A binder for this site on a BrnT family toxin from Pseudomonadota faced a mixed chemical problem: covering hydrophobic side chains while accommodating the acidic and basic groups scattered among them. All structures and outcomes described here were predicted by computer, and none was measured.

Target sequence: MFEWDKIKNQKNFEKHGITFEVAVEVFTDKDGYEVPRIVDNEIRIKYVGSLDDVILSVIYTRRGKKYRIISARCASKIERRLYHENKK

Starting nanobody (VHH): QVQLQESGGGLVQTGGSLRLSCKASGRTSGISSMAWSRQAPGKQREFVASIDFKRDYTYYSGSVKGRFTVSRDNAKETVYLQMNDLKPEDSAVYYCAALVRPEGIGLPLPDVYWGRGTQVTVSS

Backbone model:
Amino acid sequence: MFEWDKIKNQKNFEKHGITFEVAVEVFTDKDGYEVPRIVDNEIRIKYVGSLDDVILSVIYTRRGKKYRIISARCASKIERRLYHENKK
Amino acid sequence: QVQLQESGGGLVQTGGSLRLSCKASGRTSGISSMAWSRQAPGKQREFVASIDFKRDYTYYSGSVKGRFTVSRDNAKETVYLQMNDLKPEDSAVYYCAALVRPEGIGLPLPDVYWGRGTQVTVSS
């Protein structure tokens, strides 16, 4: 289902305090919003969602049948504000 | 599955305007966002604009920000790209994409669907 570079996962934990194993749980939040972008014919998606009352920003892409996690961090102030506004 | 149909492309002079449409049909209830990209001959496909359906937040590439506006008509499953102050470097095939989250049990991660594209040509 999910995949990632093990070295990037380690660096992500060192920099942001979040492992990709934990970060993927954010996708259970149905109230999150997404920012799709196209990079070199590949769609990359930022998902901004809540996990245990912490708003995360997780970037991933579709690779075949799997979803590759590229990065995960706590959401910025602007992203947290947008997360709480205009929920449908 | 979801089918996407772009329309509204054509030939326009520099400084002119065009409005592109992307109509989604088929199983559209799971669409979570839609995006526009473009590809000029000999260049890589690049991001233009997107709209998130949860909150209707819009996002733009730097090259089009302030000139292009993305919007949607939820009732018709249609997304628009209003392109103003067009420049020759905007000439490209414009593609629509939709992110579609499956309904039901499990993780709500999206599949990606692409349209066939519509040509925009901006003359000097």
């Amino acid at each position: 289902m999910f995949e990632w570079d093990k070295i990037k996962n380690q660096k992500n934990f060192e920099k942001h305090g979040i492992t990709f194993e934990v970060a993927v749980e954010v996708f259970t939040d149905k109230d999150g919003y997404e920012v799709p972008r196209i990079v070199d014919n590949e769609i990359r998606i930022k998902y901004v969602g809540s996990l245990d009352d912490v708003i995360l920003s997780v970037i991933y892409t579709r690779r075949g049948k799997k979803y590759r996690i590229i990065s995960a961090r706590c959401a910025s102030k602007i992203e947290r504000r947008l997360y709480h506004e205009n929920k449908k | 599955q979801v089918q996407l149909q772009e329309s509204g492309g054509g030939l326009v002079q520099t400084g002119g305007s065009l409005r592109l449409s992307c109509k989604a049909s088929g199983r559209t209830s799971g669409i979570s966002s839609m995006a526009w990209s473009r590809q000029a001959p000999g260049k890589q496909r690049e991001f233009v604009a997107s709209i998130d359906f949860k909150r209707d937040y819009t996002y733009y590439s730097g090259s089009v920000k302030g000139r292009f506006t993305v919007s949607r008509d939820n009732a018709k499953e249609t997304v628009y790209l209003q392109m103003n102050d067009l420049k020759p470097e905007d000439s490209a095939v414009y593609y629509c994409a939709a992110l579609v989250r499956p309904e039901g049990i499990g993780l709500p991660l999206p599949d990606v669907y692409w349209g066939r594209g519509t040509q925009v040509t901006v003359s000097s």

Residues were numbered sequentially along each chain, not by an antibody scheme. Each round edited the nanobody and was compared with the parent sequence, the best design up to that point.

Round 1 combined S50L and K54Y in CDR2. S50 had rested against target P36 and hydrogen-bonded to its backbone, while K54 had bonded to the backbone of target K30 and touched D31. The modelled interface deteriorated sharply. No reliable binding pose emerged, so the new contacts could not be read. Leucine may have crowded P36, but its effect could not be separated from that of the tyrosine.

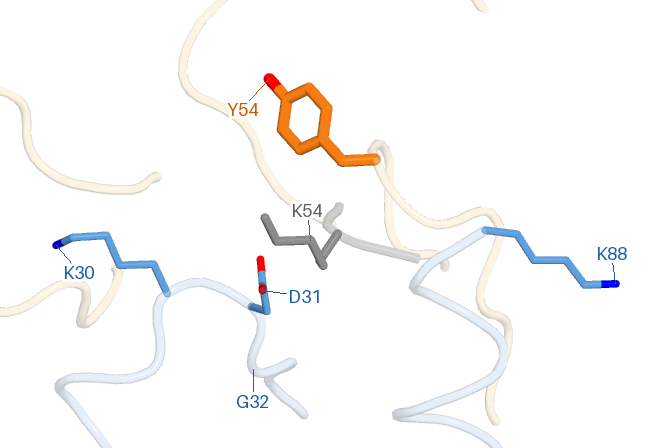
K54Y near target K30, D31 and K88, with the old side chain gray, the new one orange and target residues blue. Dashes in these pictures mark polar contacts in a single prediction; the text goes by what most predictions agree on, which may be fewer bonds.

Round 2 introduced D56G and Y57P in CDR2 and V112P in CDR3. D56 had formed a salt bridge with target K88, Y57 had contacted target Y33, L82, E85 and N86, and V112 had lain against target I43. The variant came out far behind in the prediction, again without a dependable pose. Proline restricts the backbone and cannot replace tyrosine's ring or hydroxyl, so the prolines were plausible causes.

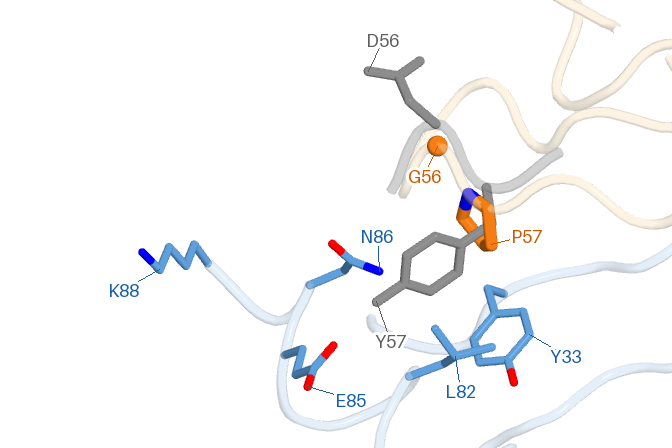
Y57P and D56G with target Y33, L82, E85, N86 and K88.

In round 3, F53K changed a CDR2 residue that only grazed target K88, and D111E lengthened the CDR3 salt-bridge partner of target R62. The predicted effect was negative. E111 kept the bridge and K53 remained peripheral, but binder D52 lost its contacts with target Y33 and E34, and K54 lost its bond to target K30. A disturbance of CDR2 may have been responsible.

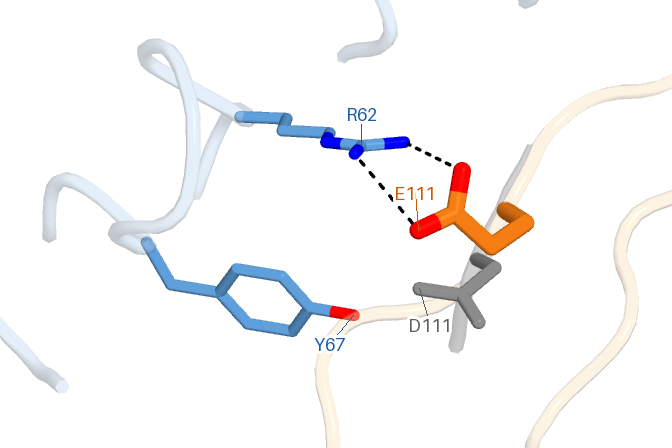
D111E beside target R62 and Y67.

Round 4 paired S33Y in CDR1 with Y59K in CDR2. S33 had hydrogen-bonded to target E34 and touched P36, and Y59 had covered target V35. Together the edits were expected to hurt considerably. The pose shifted, the new tyrosine retained only the P36 contact, and K59 found no stable partner. The ring was probably too bulky to reproduce serine's bond, and lysine was a poor chemical match for valine.

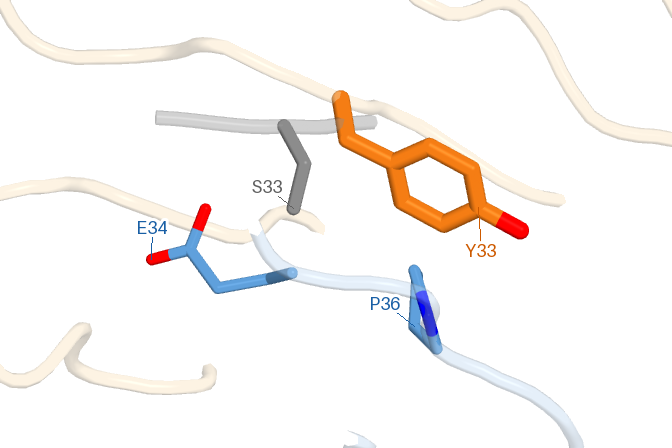
S33Y beside target E34 and P36.

Round 5 altered CDR3 with G106P, P108N and P110R. G106 had no persistent contact, P108 had leaned on target F27, and P110 had touched target Y60 while its backbone bonded to R62 and Y67. The modelled interface improved, and all three edits entered the parent sequence.

N108 hydrogen-bonded to target Y47 and the backbones of F27 and D29, using donor groups that proline lacks. R110 formed a salt bridge with target E34, lay against I45 and bonded through its backbone to Y60. P106 stayed out of contact, though it may have stiffened the loop. The new polar network offered a likely explanation, but this round could not apportion the gain.

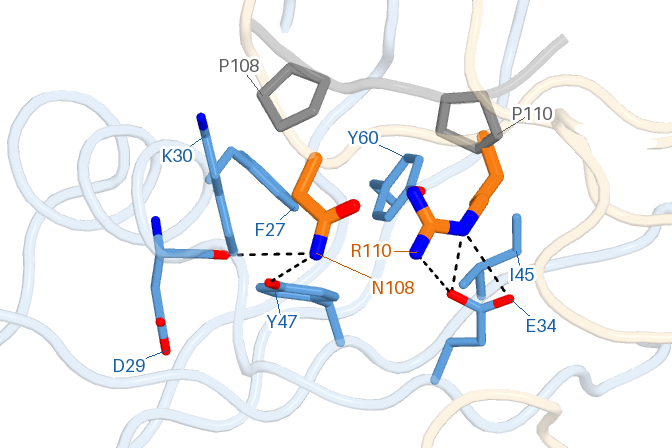
P110R and P108N among target F27, D29, E34, I45, Y47 and Y60.

Round 6 made S33G, D52I and D111N, one edit in each CDR. S33 had bonded to target E34, D52 had sat near that same negative charge, and D111 had paired with target R62 and bonded to Y67. This combination fell behind in the prediction. G33 lost contact, I52 touched E34, and N111 hydrogen-bonded to R62 and Y67 without the salt bridge. These losses may have outweighed any relief of charge repulsion.

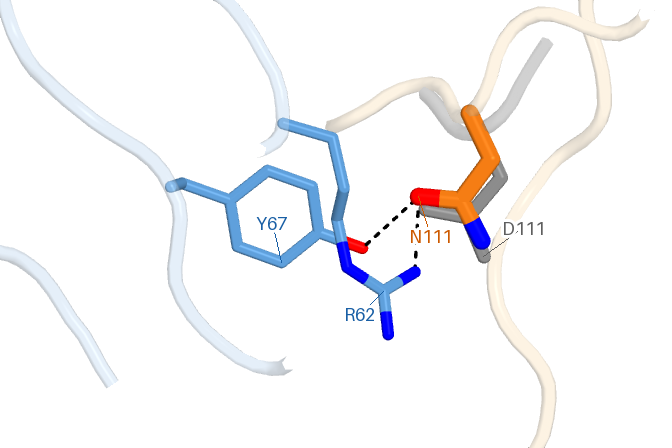
D111N with target R62 and Y67.

Round 7 brought together K54Y, R55L and N108T. K54 had paired with target D31, and N108 had bonded to target F27, D29 and Y47. R55 had reached the backbones of target D31, L82, Y83 and E85 while lying against Y33, Y83 and N86. The predicted effect was strongly negative. T108 preserved the asparagine's bonding partners, but Y54 touched only N86 and L55 only E85 and N86. The CDR2 edits seemed the likelier cause, since leucine cannot donate hydrogen bonds to backbone carbonyls as arginine's side chain does.

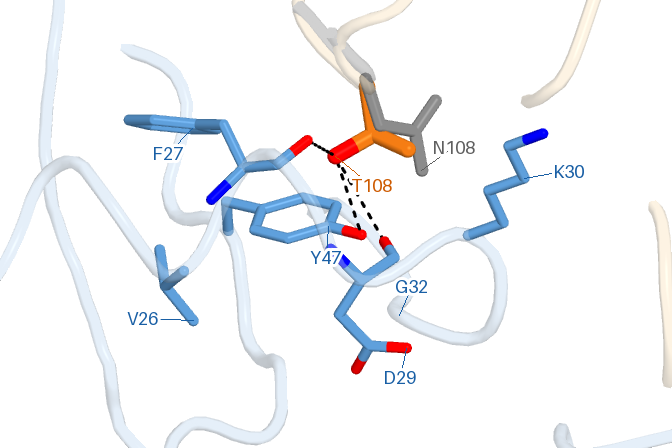
N108T near target F27, D29, K30 and Y47.

Round 8 tested S32A alone, removing a CDR1 hydroxyl that had bonded to target E34. The prediction was essentially unchanged, and the parent sequence was retained. A32 made only marginal contact with E34. The bond appeared dispensable, perhaps because binder S33 and R110 also engaged that carboxylate.

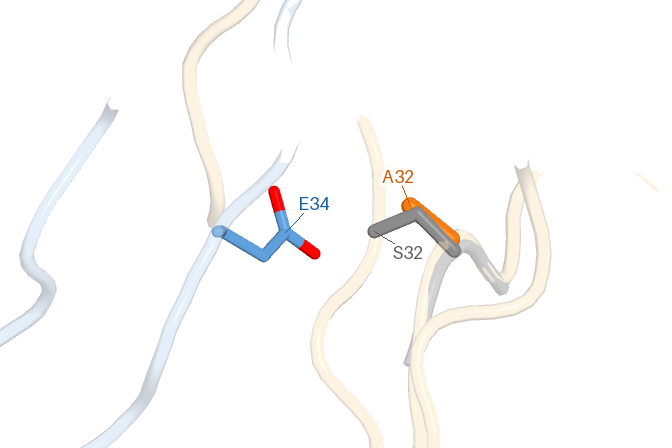
S32A beside target E34.

In round 9, S50G was combined with L99Q in CDR3. Both original residues had touched target P36, and L99 had also reached E34 and I45. The modelled interface deteriorated markedly. G50 made no lasting contact, Q99 kept only P36, and binder S33 lost its hold on E34. Removing one side chain and making the other polar probably left this hydrophobic strand surface poorly covered.

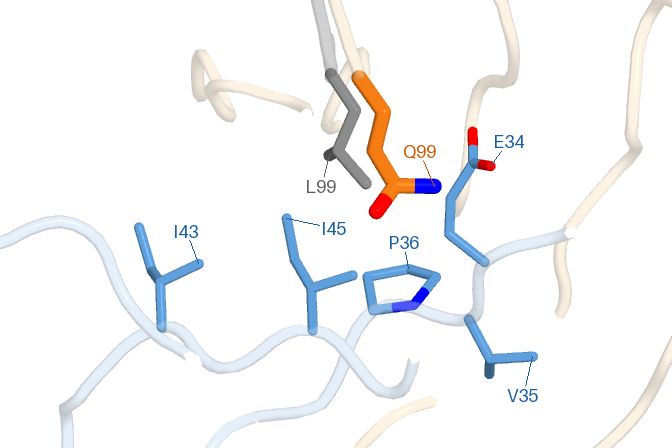
L99Q among target E34, V35, P36, I43 and I45.

Round 10 made G30S, at a CDR1 position without stable target contact, and D56G, which removed the salt bridge to target K88. The pair came out ahead in the prediction and was carried forward. Neither new residue engaged the target steadily, although binder K54 regained its bond to the K30 backbone. The contacts did not clearly explain the gain; glycine may have eased the CDR2 turn. Its tolerance here also pointed toward the prolines as the problem in round 2.

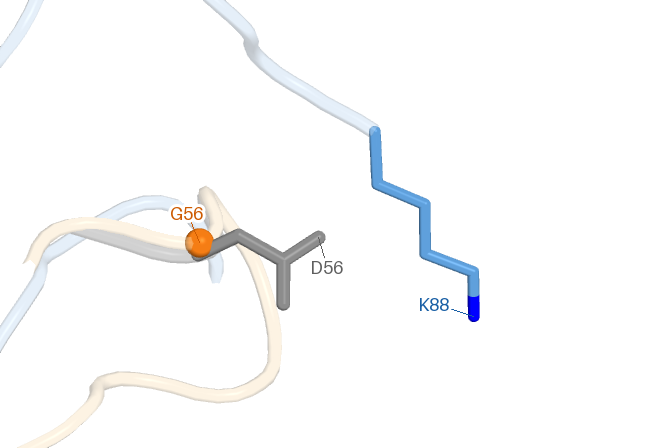
D56G near target K88.

Round 11 comprised K54L, Y59K and, in CDR3, I105H. K54 had contacted target K30, D31 and K88, Y59 had covered target V35, and I105 had touched target M1. These edits were expected to hurt substantially. H105 still met M1, but L54 disengaged and K59 scarcely reached V35. Lost CDR2 contacts were a plausible cause, although both rounds containing Y59K also included other edits.

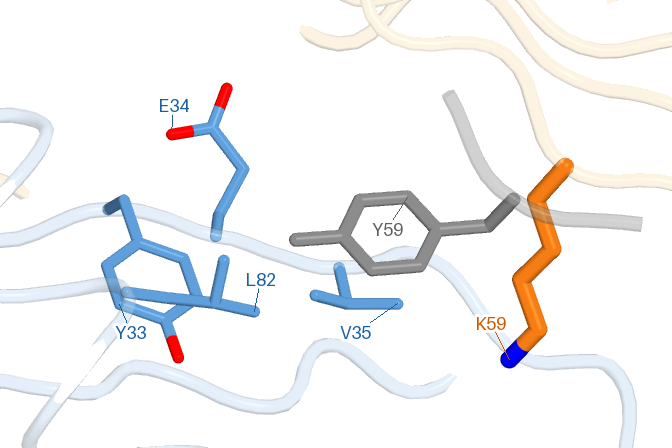
Y59K near target Y33, E34, V35 and L82.

Round 12 joined R55H with the CDR3 edits P102L and L107M. R55 had held its backbone hydrogen-bond network, P102 had brushed target Y67, and L107 had lain against target F2, F27 and T28. The prediction placed the variant far behind its parent. L102 settled against Y67, M107 lost F2, and H55 contacted only N86. Like leucine, histidine probably lacked the reach and donor arrangement to replace arginine.

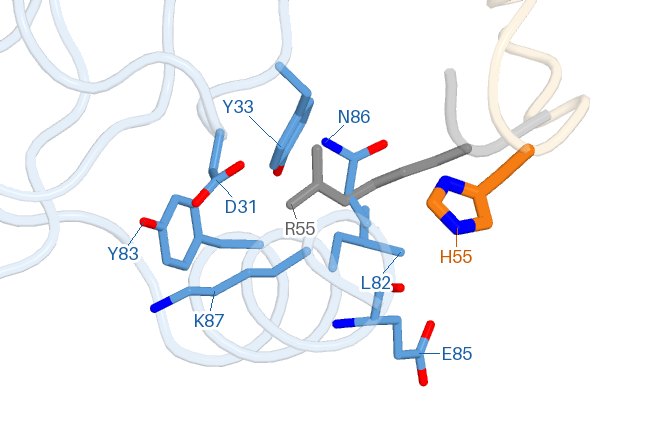
R55H with target D31, Y33, L82, Y83, E85 and N86.

Round 13 tested R110I alone. The arginine had formed a salt bridge with target E34, touched I45 and bonded through its backbone to Y60. The predicted effect was large and negative. Isoleucine retained the packing and the backbone bond, but the salt bridge vanished, as did contacts from binder S33 to E34 and from binder S50 to P36. This suggested that the positive charge mattered and helped seat neighboring residues.

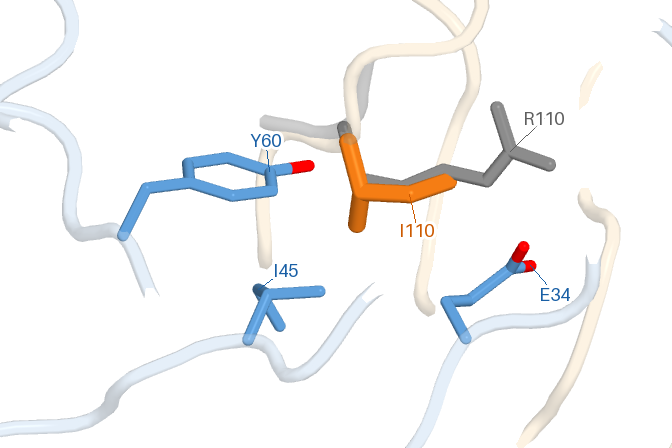
R110I with target E34, I45 and Y60.

Round 14 combined L107D with R110L, replacing the leucine against target F2, F27 and T28 and the arginine paired with target E34. The modelled interface deteriorated severely. L110, like isoleucine, kept the packing without the salt bridge, while D107 lost F2 and only skimmed F27, T28 and K30. The missing positive charge may have been enough, and a carboxylate was also ill suited to the aromatic patch.

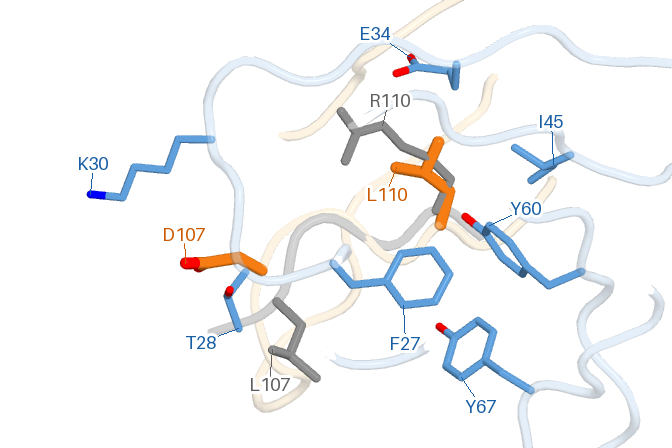
R110L and L107D with target F27, T28, E34, I45 and Y60.

Round 15 made the single edit D52N, where the aspartate had sat close to the like charge of target E34. The edit was expected to help and joined the parent sequence. N52 touched target Y33 and E34 only lightly, and binder Y57 gained contact with Y33, although K54 lost its links to K30 and D31. Removing repulsion while preserving size and polarity was the likely benefit. D52I had also removed the charge, but with a different shape and alongside two other edits.

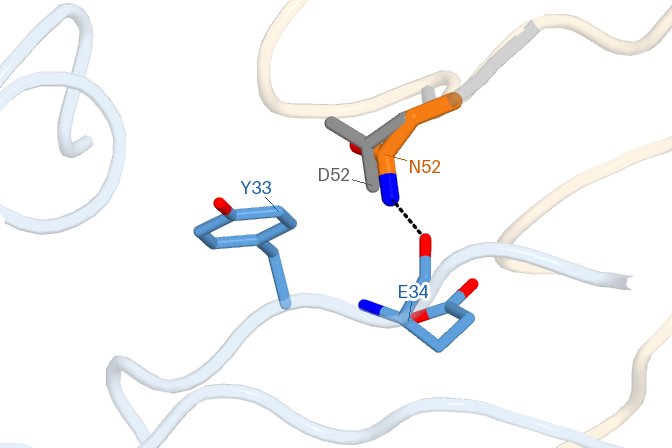
D52N beside target Y33 and E34.

Round 16 paired R55V with N108E. R55 had bonded to the backbones of target D31, L82, Y83 and E85, and N108 to target F27, D29 and Y47. The variant came out behind in the prediction. V55 touched only N86, while E108 gained a salt bridge with target K30 but lost the hydrogen bonds to D29 and Y47. The new charge pair apparently did not compensate for the losses.

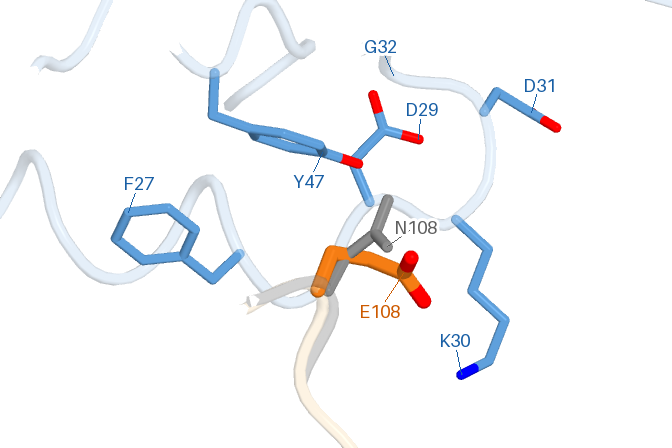
N108E near target F27, D29, K30 and Y47.

The best design carried G30S, D52N, D56G, G106P, P108N and P110R. It came out far ahead of the starting nanobody in the prediction, with a confidently modelled interface.

Final sequence: QVQLQESGGGLVQTGGSLRLSCKASGRTSSISSMAWSRQAPGKQREFVASINFKRGYTYYSGSVKGRFTVSRDNAKETVYLQMNDLKPEDSAVYYCAALVRPEGIPLNLRDVYWGRGTQVTVSS

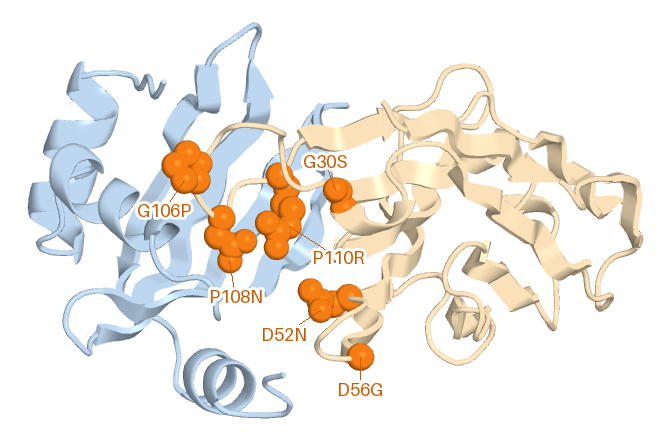
The final complex, with the target pale blue, the binder pale orange and side chains that differ from the start as orange spheres.

Overall, the predictions favored a binder organized around target E34, with arginine at binder position 110 to pair with it, a small hydrogen-bonding residue at 33, and neutral asparagine instead of aspartate at 52. The edits at 110 and 52 were tested alone and gave the clearest evidence. Grouped edits also supported R55 for the target's exposed backbone carbonyls, N108 for target F27, D29 and Y47, and D111 opposite target R62.

Around these polar anchors, the favored designs kept hydrophobic cover: binder L99 on target P36 and I45, L107 and the unedited L109 on target F2 and F27, Y57 on target Y33 and L82, and Y59 on target V35. The hydroxyl of binder S32 and the salt bridge from D56 appeared expendable. The predictions argued against aliphatic replacements for R110 and, less directly, against shortening R55, replacing K54 with leucine or tyrosine, adding bulk at 33 or 50, placing proline at 57 or 112, and putting polar or charged groups on the hydrophobic patches.